The target was Protein LURP-one-related 5, from Mesangiospermae.

Target sequence: MKSVAIVDDTFCFREETHLTVQKTSLFFPGDGFSVYNCQGKVVFRVDSYGPDARFKDELVLMDALGKCLLTVRRKRPSLHQRWEGFLGEKSEGQKALFSVRRSSIIGRSAVTVELYGSPGDEYFQIEGSFASRCCTVYNMAREAVAEIKRKVDASTHVVLGRDVFWLCVKGGFDSAFAMGLVLILDQINGDDLDDYHGDGNENGVLEDHHHHHHHHHDHVVEHASEEVS

Starting binder: MSKLDLVDDSVFRELDEAIESTSDPGRIYRKIFYILGQAGVSQEEIDEILFRYVKAGAKSPEEARRVLREAIREVLGR

All structures and effects described here were computed and remain unverified by experiment.

The first step made Y29H and L50R in the binder, and predicted binding dropped sharply. Y29, on helix 2, had rested against the target's F27, which L50 on helix 3 only grazed. The variant had no reliable placement on the target. Two more polar side chains may have suited that aromatic ring poorly, and the starting design remained the baseline.

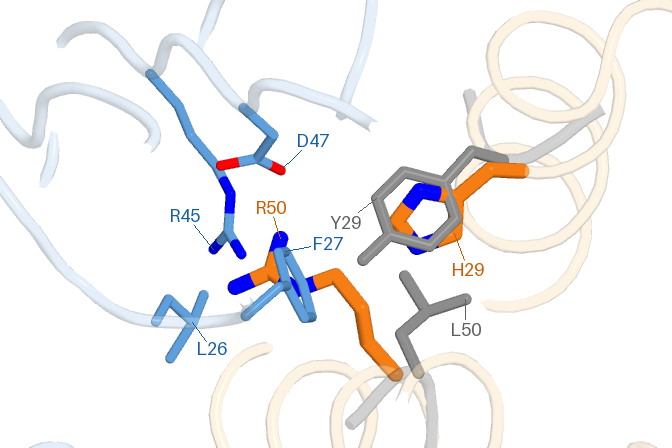
Y29H and L50R, overlaid on the earlier pose near target L26, F27, R45 and D47, with old side chains gray, new ones orange and target residues blue. The close-ups each come from a single predicted structure, whose polar contacts are dashed; the discussion ignores those that don't recur across predictions.

All told, the G26M and R27Q variant was predicted to bind more weakly. On helix 2, G26 had brushed the target's Y49, while R27 had formed a salt bridge with target E89 and a hydrogen bond to the K90 backbone. Glutamine lacks the charge for that bridge, and methionine needs more room than glycine. With the pose uncertain, neither could be singled out.

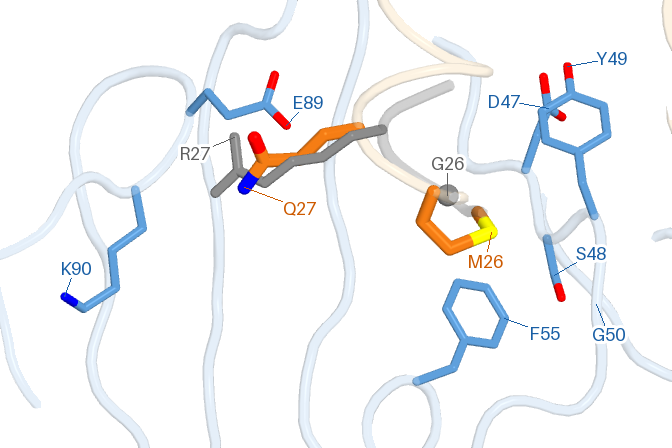
G26M and R27Q near target Y49, G50, E89 and K90.

The computed binding call for P25M with F33L was a loss. On helix 2, P25 had leaned on the target's Y49, but methionine found no lasting partner. F33 had covered target R45, L65 and G66, whereas leucine kept R45 and G66 and let go of L65. The pose also shifted, perhaps because both footholds had loosened.

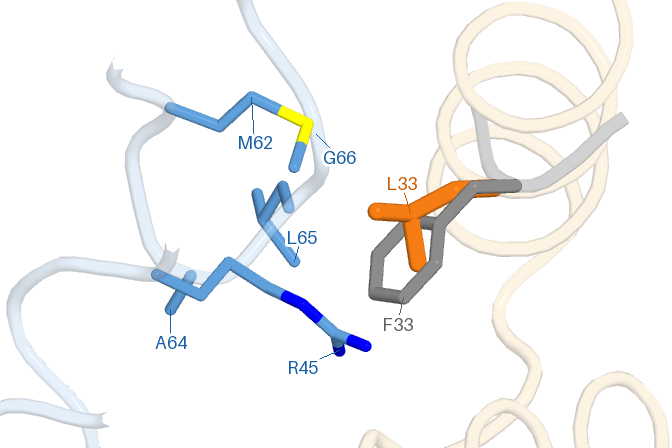
F33L beside target R45, L65 and G66.

Bearing Q43E and E44R on helix 3, the binder was expected to bind much less strongly, and its position became uncertain. Q43 had lain against the target's V42 and hydrogen-bonded to the A64 backbone, while E44 had no steady partner. Glutamate may have fared badly because it puts a charge beside nonpolar groups and cannot donate a hydrogen bond.

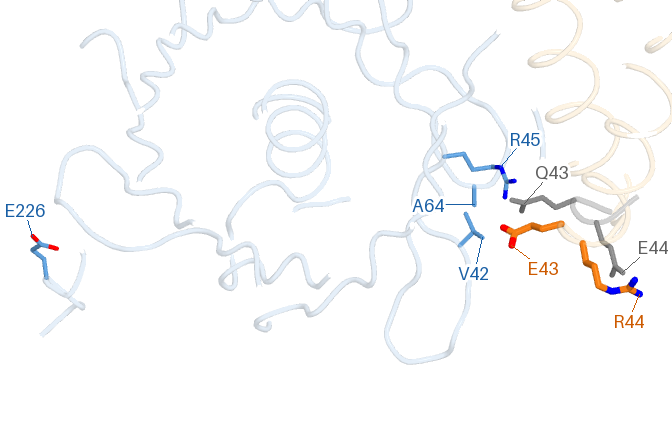
Q43E and E44R with target V42, R45, A64 and E226.

Given Y29G and G37R on helix 2, predicted binding rose sharply. G29 gave up the tyrosine's contact with target F27 and only skimmed Y49, while R37 reached target L65 from a previously idle position. Binder R30 gained target Y49 and binder K55 hydrogen-bonded to the target's F27 backbone, although Q43 lost its bond to A64.

Removing the tyrosine may have let the helices settle differently, and arginine's long stem can lie against a leucine. The two effects could not be separated, and both mutations entered the baseline.

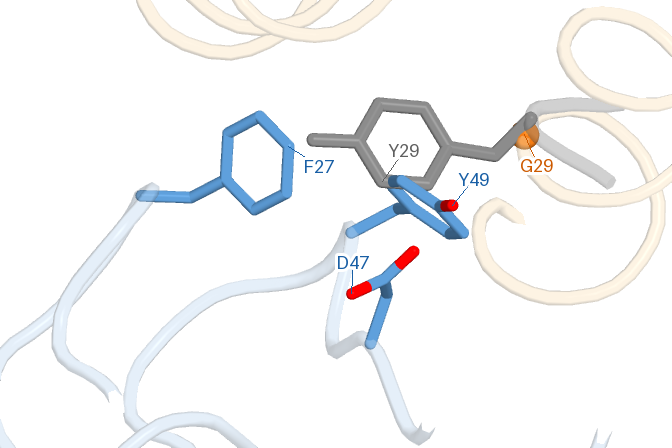
Y29G near target F27, D47 and Y49.

The variant with F33H and V54I was modelled as binding far more weakly. In place of phenylalanine's packing against target R45, L65 and G66, histidine made only glancing contacts. On helix 3, I54 kept valine's hold on target F28 and Y49 and added F27. The smaller, more polar ring at 33 therefore seemed the likelier cause.

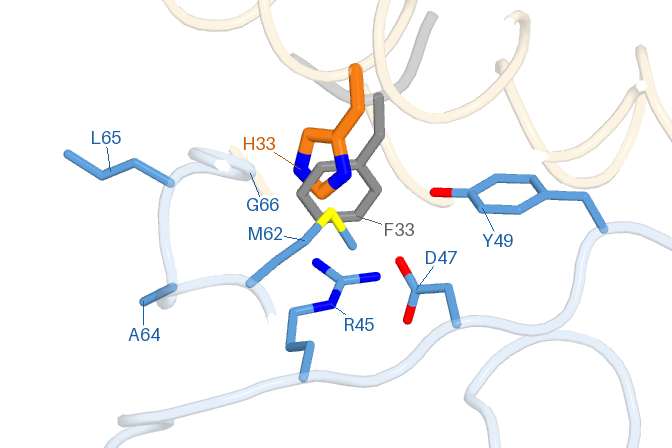
F33H among target R45, D47, Y49, M62, L65 and G66.

For R30W with Q43R, the predicted call was a large loss, with no dependable pose. R30, on helix 2, had stretched across the target's Y49, V60 and M62 and paired its charged tip with E89. Tryptophan offers a nonpolar surface but no such charge. Q43 had been in light contact with target V42, R45 and A64, so an arginine there may also have been repelled by R45.

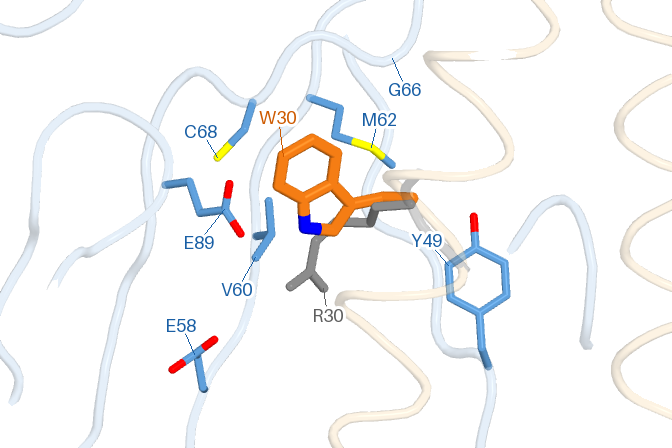
R30W near target Y49, V60, M62 and E89.

Carrying R27K, F33R and Q43F, the binder was predicted to bind much less strongly and could not be placed with confidence. Lysine kept the charge that R27 had offered to target E89, and phenylalanine added bulk near target V42 and A64. F33R was the clearest chemical mismatch, since it aimed a positive charge at the target's R45, but its share was not isolated.

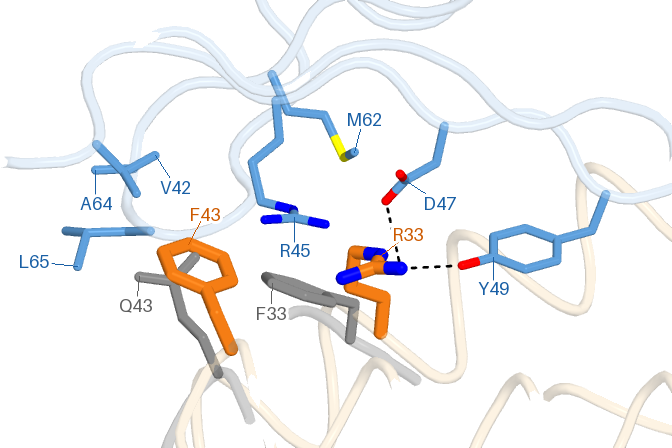
F33R and Q43F near target V42, R45, A64 and L65.

With R27F, F33M and K55G, computed binding fell steeply and no trustworthy pose remained. The step removed R27's charge beside target E89, the flat ring of F33 over target R45, L65 and G66, and the K55 side chain that had reached target F27. Glycine may also have weakened helix 3. Any of these could have contributed.

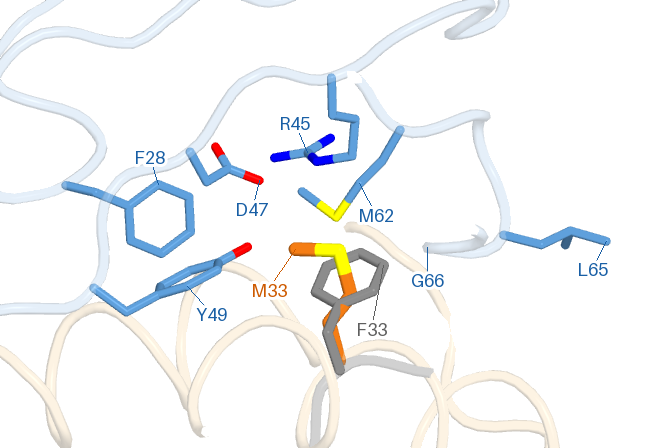
F33M near target R45, M62, L65 and G66.

Overall, the R30K and R37Y variant was expected to bind far more weakly, again without a clear placement. Lysine preserved the charge at 30, but it is shorter than arginine and may not have spanned target V60 and M62 while pairing with E89. Tyrosine put a rigid ring where R37 had lain against target L65, offering another possible explanation.

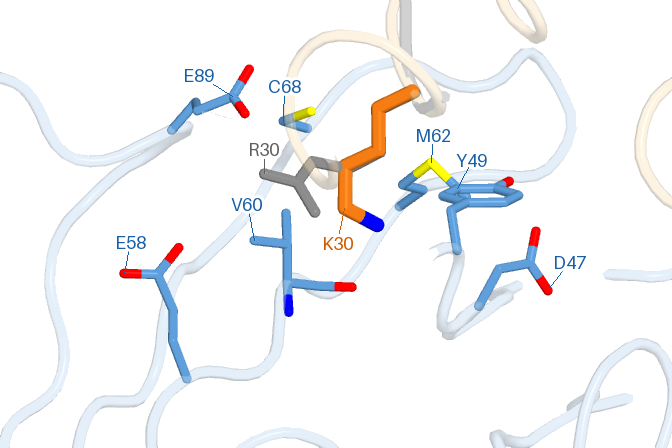
R30K, overlaid on the earlier pose, near target Y49, V60, M62 and E89.

The modelled call for R27W with G29M was a heavy loss. Tryptophan replaced the arginine that had engaged target E89 and K90, and methionine refilled the position where G29 skimmed target Y49. The added bulk may have crowded helix 2 away from the surface, though the pose was too uncertain to show this.

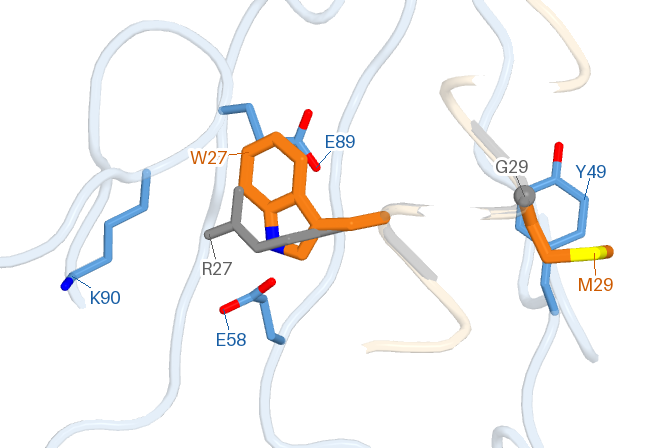
R27W and G29M, overlaid on the earlier pose, near target Y49, E58, E89 and K90.

With R27Y, F33Y and F51W substituted, the binder was predicted to bind less strongly. Y33 kept phenylalanine's contacts with target R45, L65 and G66, and W51 on helix 3 still met target F27. Y27 rested on target E89 but lost the salt bridge and the bond to the K90 backbone. Those polar contacts were the visible losses, although the enlarged rings might also have fitted less well.

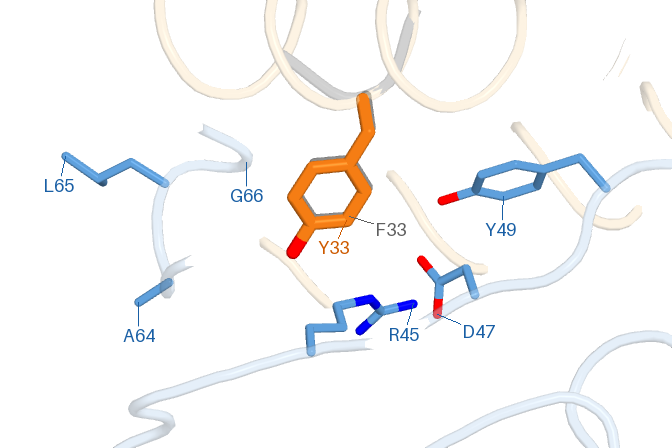
F33Y beside target R45, A64, L65 and G66.

Predicted binding rose with P25I and Q43M. P25 had been sitting against the target's G50, and isoleucine met Y49 instead. Methionine packed against target V42, R45 and A64, which glutamine had only brushed. Binder R37 also gained a hydrogen bond to the target's A64 backbone, while R30 left Y49.

Both new side chains were hydrophobic and met largely nonpolar groups, which plausibly explained the gain. They were carried forward together as the new baseline.

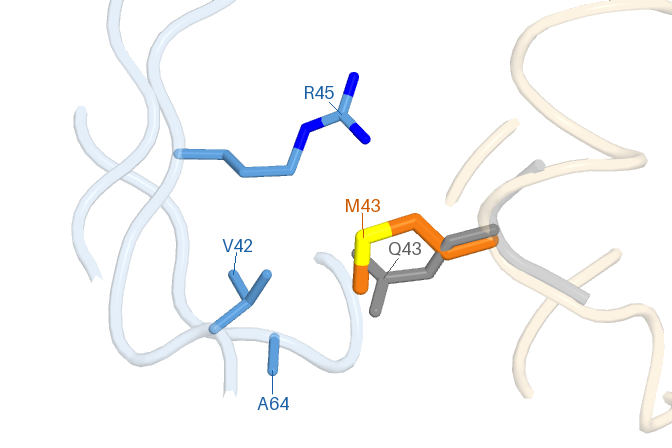
Q43M beside target V42, R45 and A64.

Taken together, S10E and R27I gave a variant computed to bind far more weakly. Position 10, on helix 1, had no steady target contact before or after. I27 only grazed target E89, giving up the salt bridge and the bond to K90. Binder F33 picked up target L65, but M43 slipped off target A64 and the binder's D47 came close to the target's like-charged D47. The contacts did not reveal which mutation drove the loss.

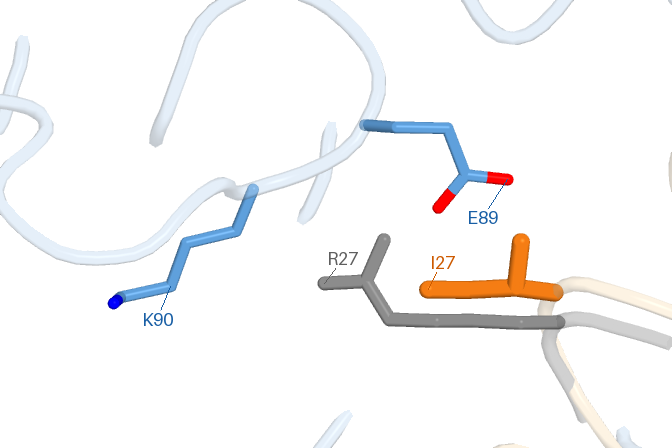
R27I near target E89 and K90.

The predicted call for D47N, L50I and V54L, all on helix 3, was a large loss. N47 touched target F27, but replaced the salt bridge to target R45 with a neutral hydrogen bond. I50 stayed on target F27 and Y49, while L54 traded F28 for F27. Binder I25, R30 and R37 each lost a contact as well, suggesting that these modest changes had disturbed the seating of helix 2.

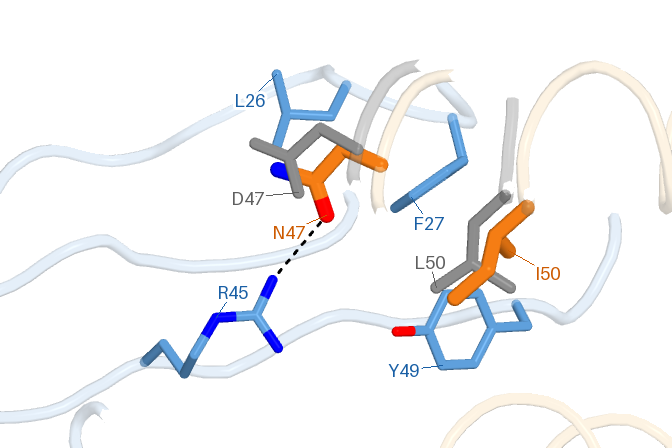
D47N and L50I near target L26, F27, R45 and Y49.

Bearing I25N, F33E and V54K, the binder was expected to bind much less strongly, with no credible pose. I25 had packed against target Y49, F33 against R45 and G66, and V54 against F28 and Y49. All three hydrophobic side chains became polar or charged, and burying them was probably costly, even with target R45 available to pair with the glutamate.

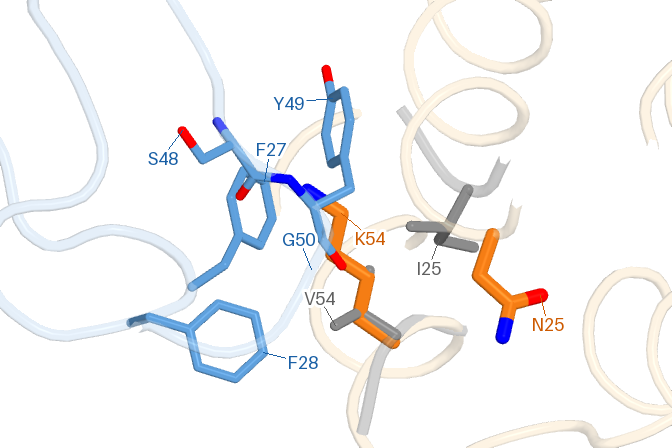
I25N and V54K, overlaid on the earlier pose, near target F27, F28, Y49 and G50.

Modelled binding dropped sharply given R37I and D47E. I37 still touched target L65 but could not make arginine's hydrogen bond to the A64 backbone. E47 retained the salt bridge to target R45 and added packing against L26 and R45. The missing hydrogen bond was the more evident cost, though the longer acid may also have strained the fit.

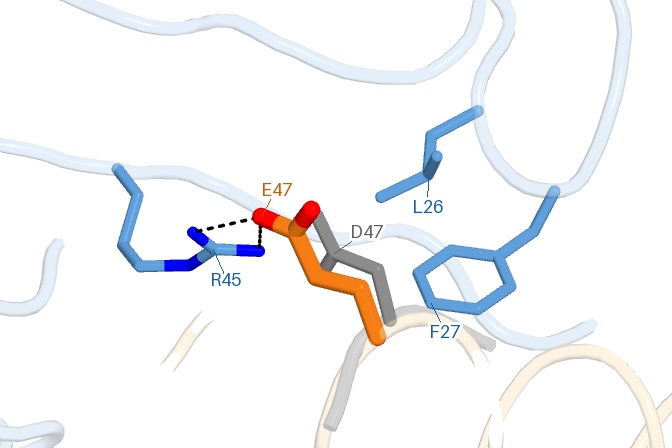
D47E beside target L26, F27 and R45.

All told, the R27I, I46V and E48D variant was predicted to bind more strongly, and it became the baseline. I27 again only grazed target E89, and positions 46 and 48 on helix 3 had no steady target contact before or after. Binder F33 moved off target R45 and onto M62 and L65.

That more hydrophobic setting may have helped, but the contacts did not show how these mutations produced it. Since R27I had also appeared in a large predicted loss alongside S10E, it could not be credited alone. The result did indicate that the R27 salt bridge was dispensable in this combination.

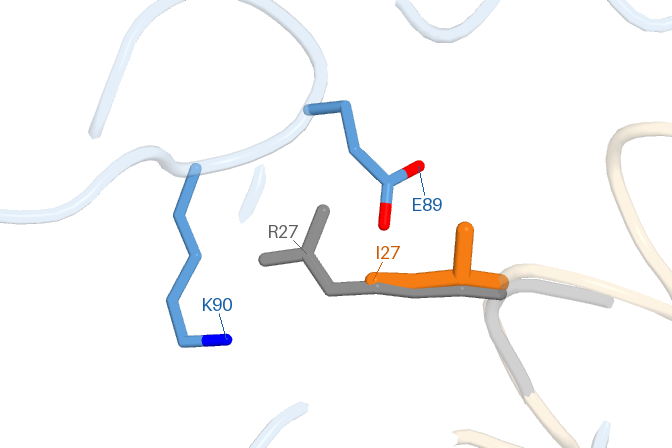
R27I with target E89 and K90.

This was the best design overall, with a confidently modelled interface and far stronger predicted binding than the start. It carried P25I, R27I, Y29G, G37R, Q43M, I46V and E48D.

Final binder: MSKLDLVDDSVFRELDEAIESTSDIGIIGRKIFYILRQAGVSMEEVDDILFRYVKAGAKSPEEARRVLREAIREVLGR

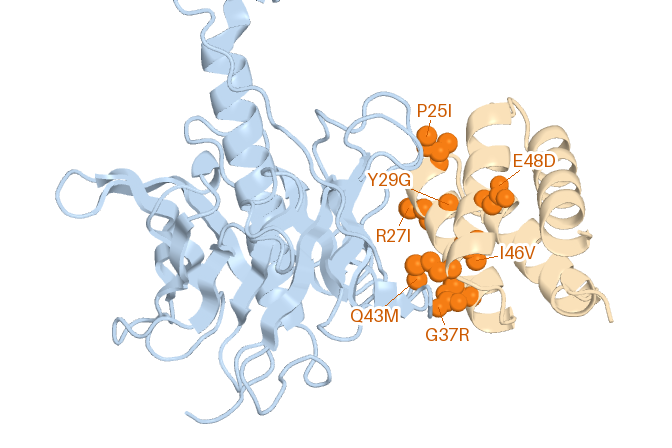
The final complex, with the target pale blue, the binder pale orange and side chains that differ from the start as orange spheres.

The predictions favored hydrophobic packing from two helices, anchored by a few polar contacts. On helix 2, they favored phenylalanine at 33 over target M62, L65 and G66, with binder Y34 against G66 and K67. Arginine suited 30, where it crossed target V60, M62 and C68 and paired with E89, and 37, where it lay on target L65 and bonded to the A64 backbone. Isoleucine at 25 and glycine at 29 also came with predicted gains.

On helix 3, they favored methionine at 43 against target V42, R45 and A64, and aspartate at 47 to pair with target R45, despite the nearby target D47. Hydrophobic L50, F51 and V54 covered the target's aromatic F27, F28 and Y49, with binder K55 bonding to the F27 backbone.

The changes to avoid were polar or charged side chains at binder positions 33, 50 and 54, a charge at 43, and replacement of R30, R37 or D47, even by similar residues. Every step changed several positions, so these preferences remained inferences from combinations.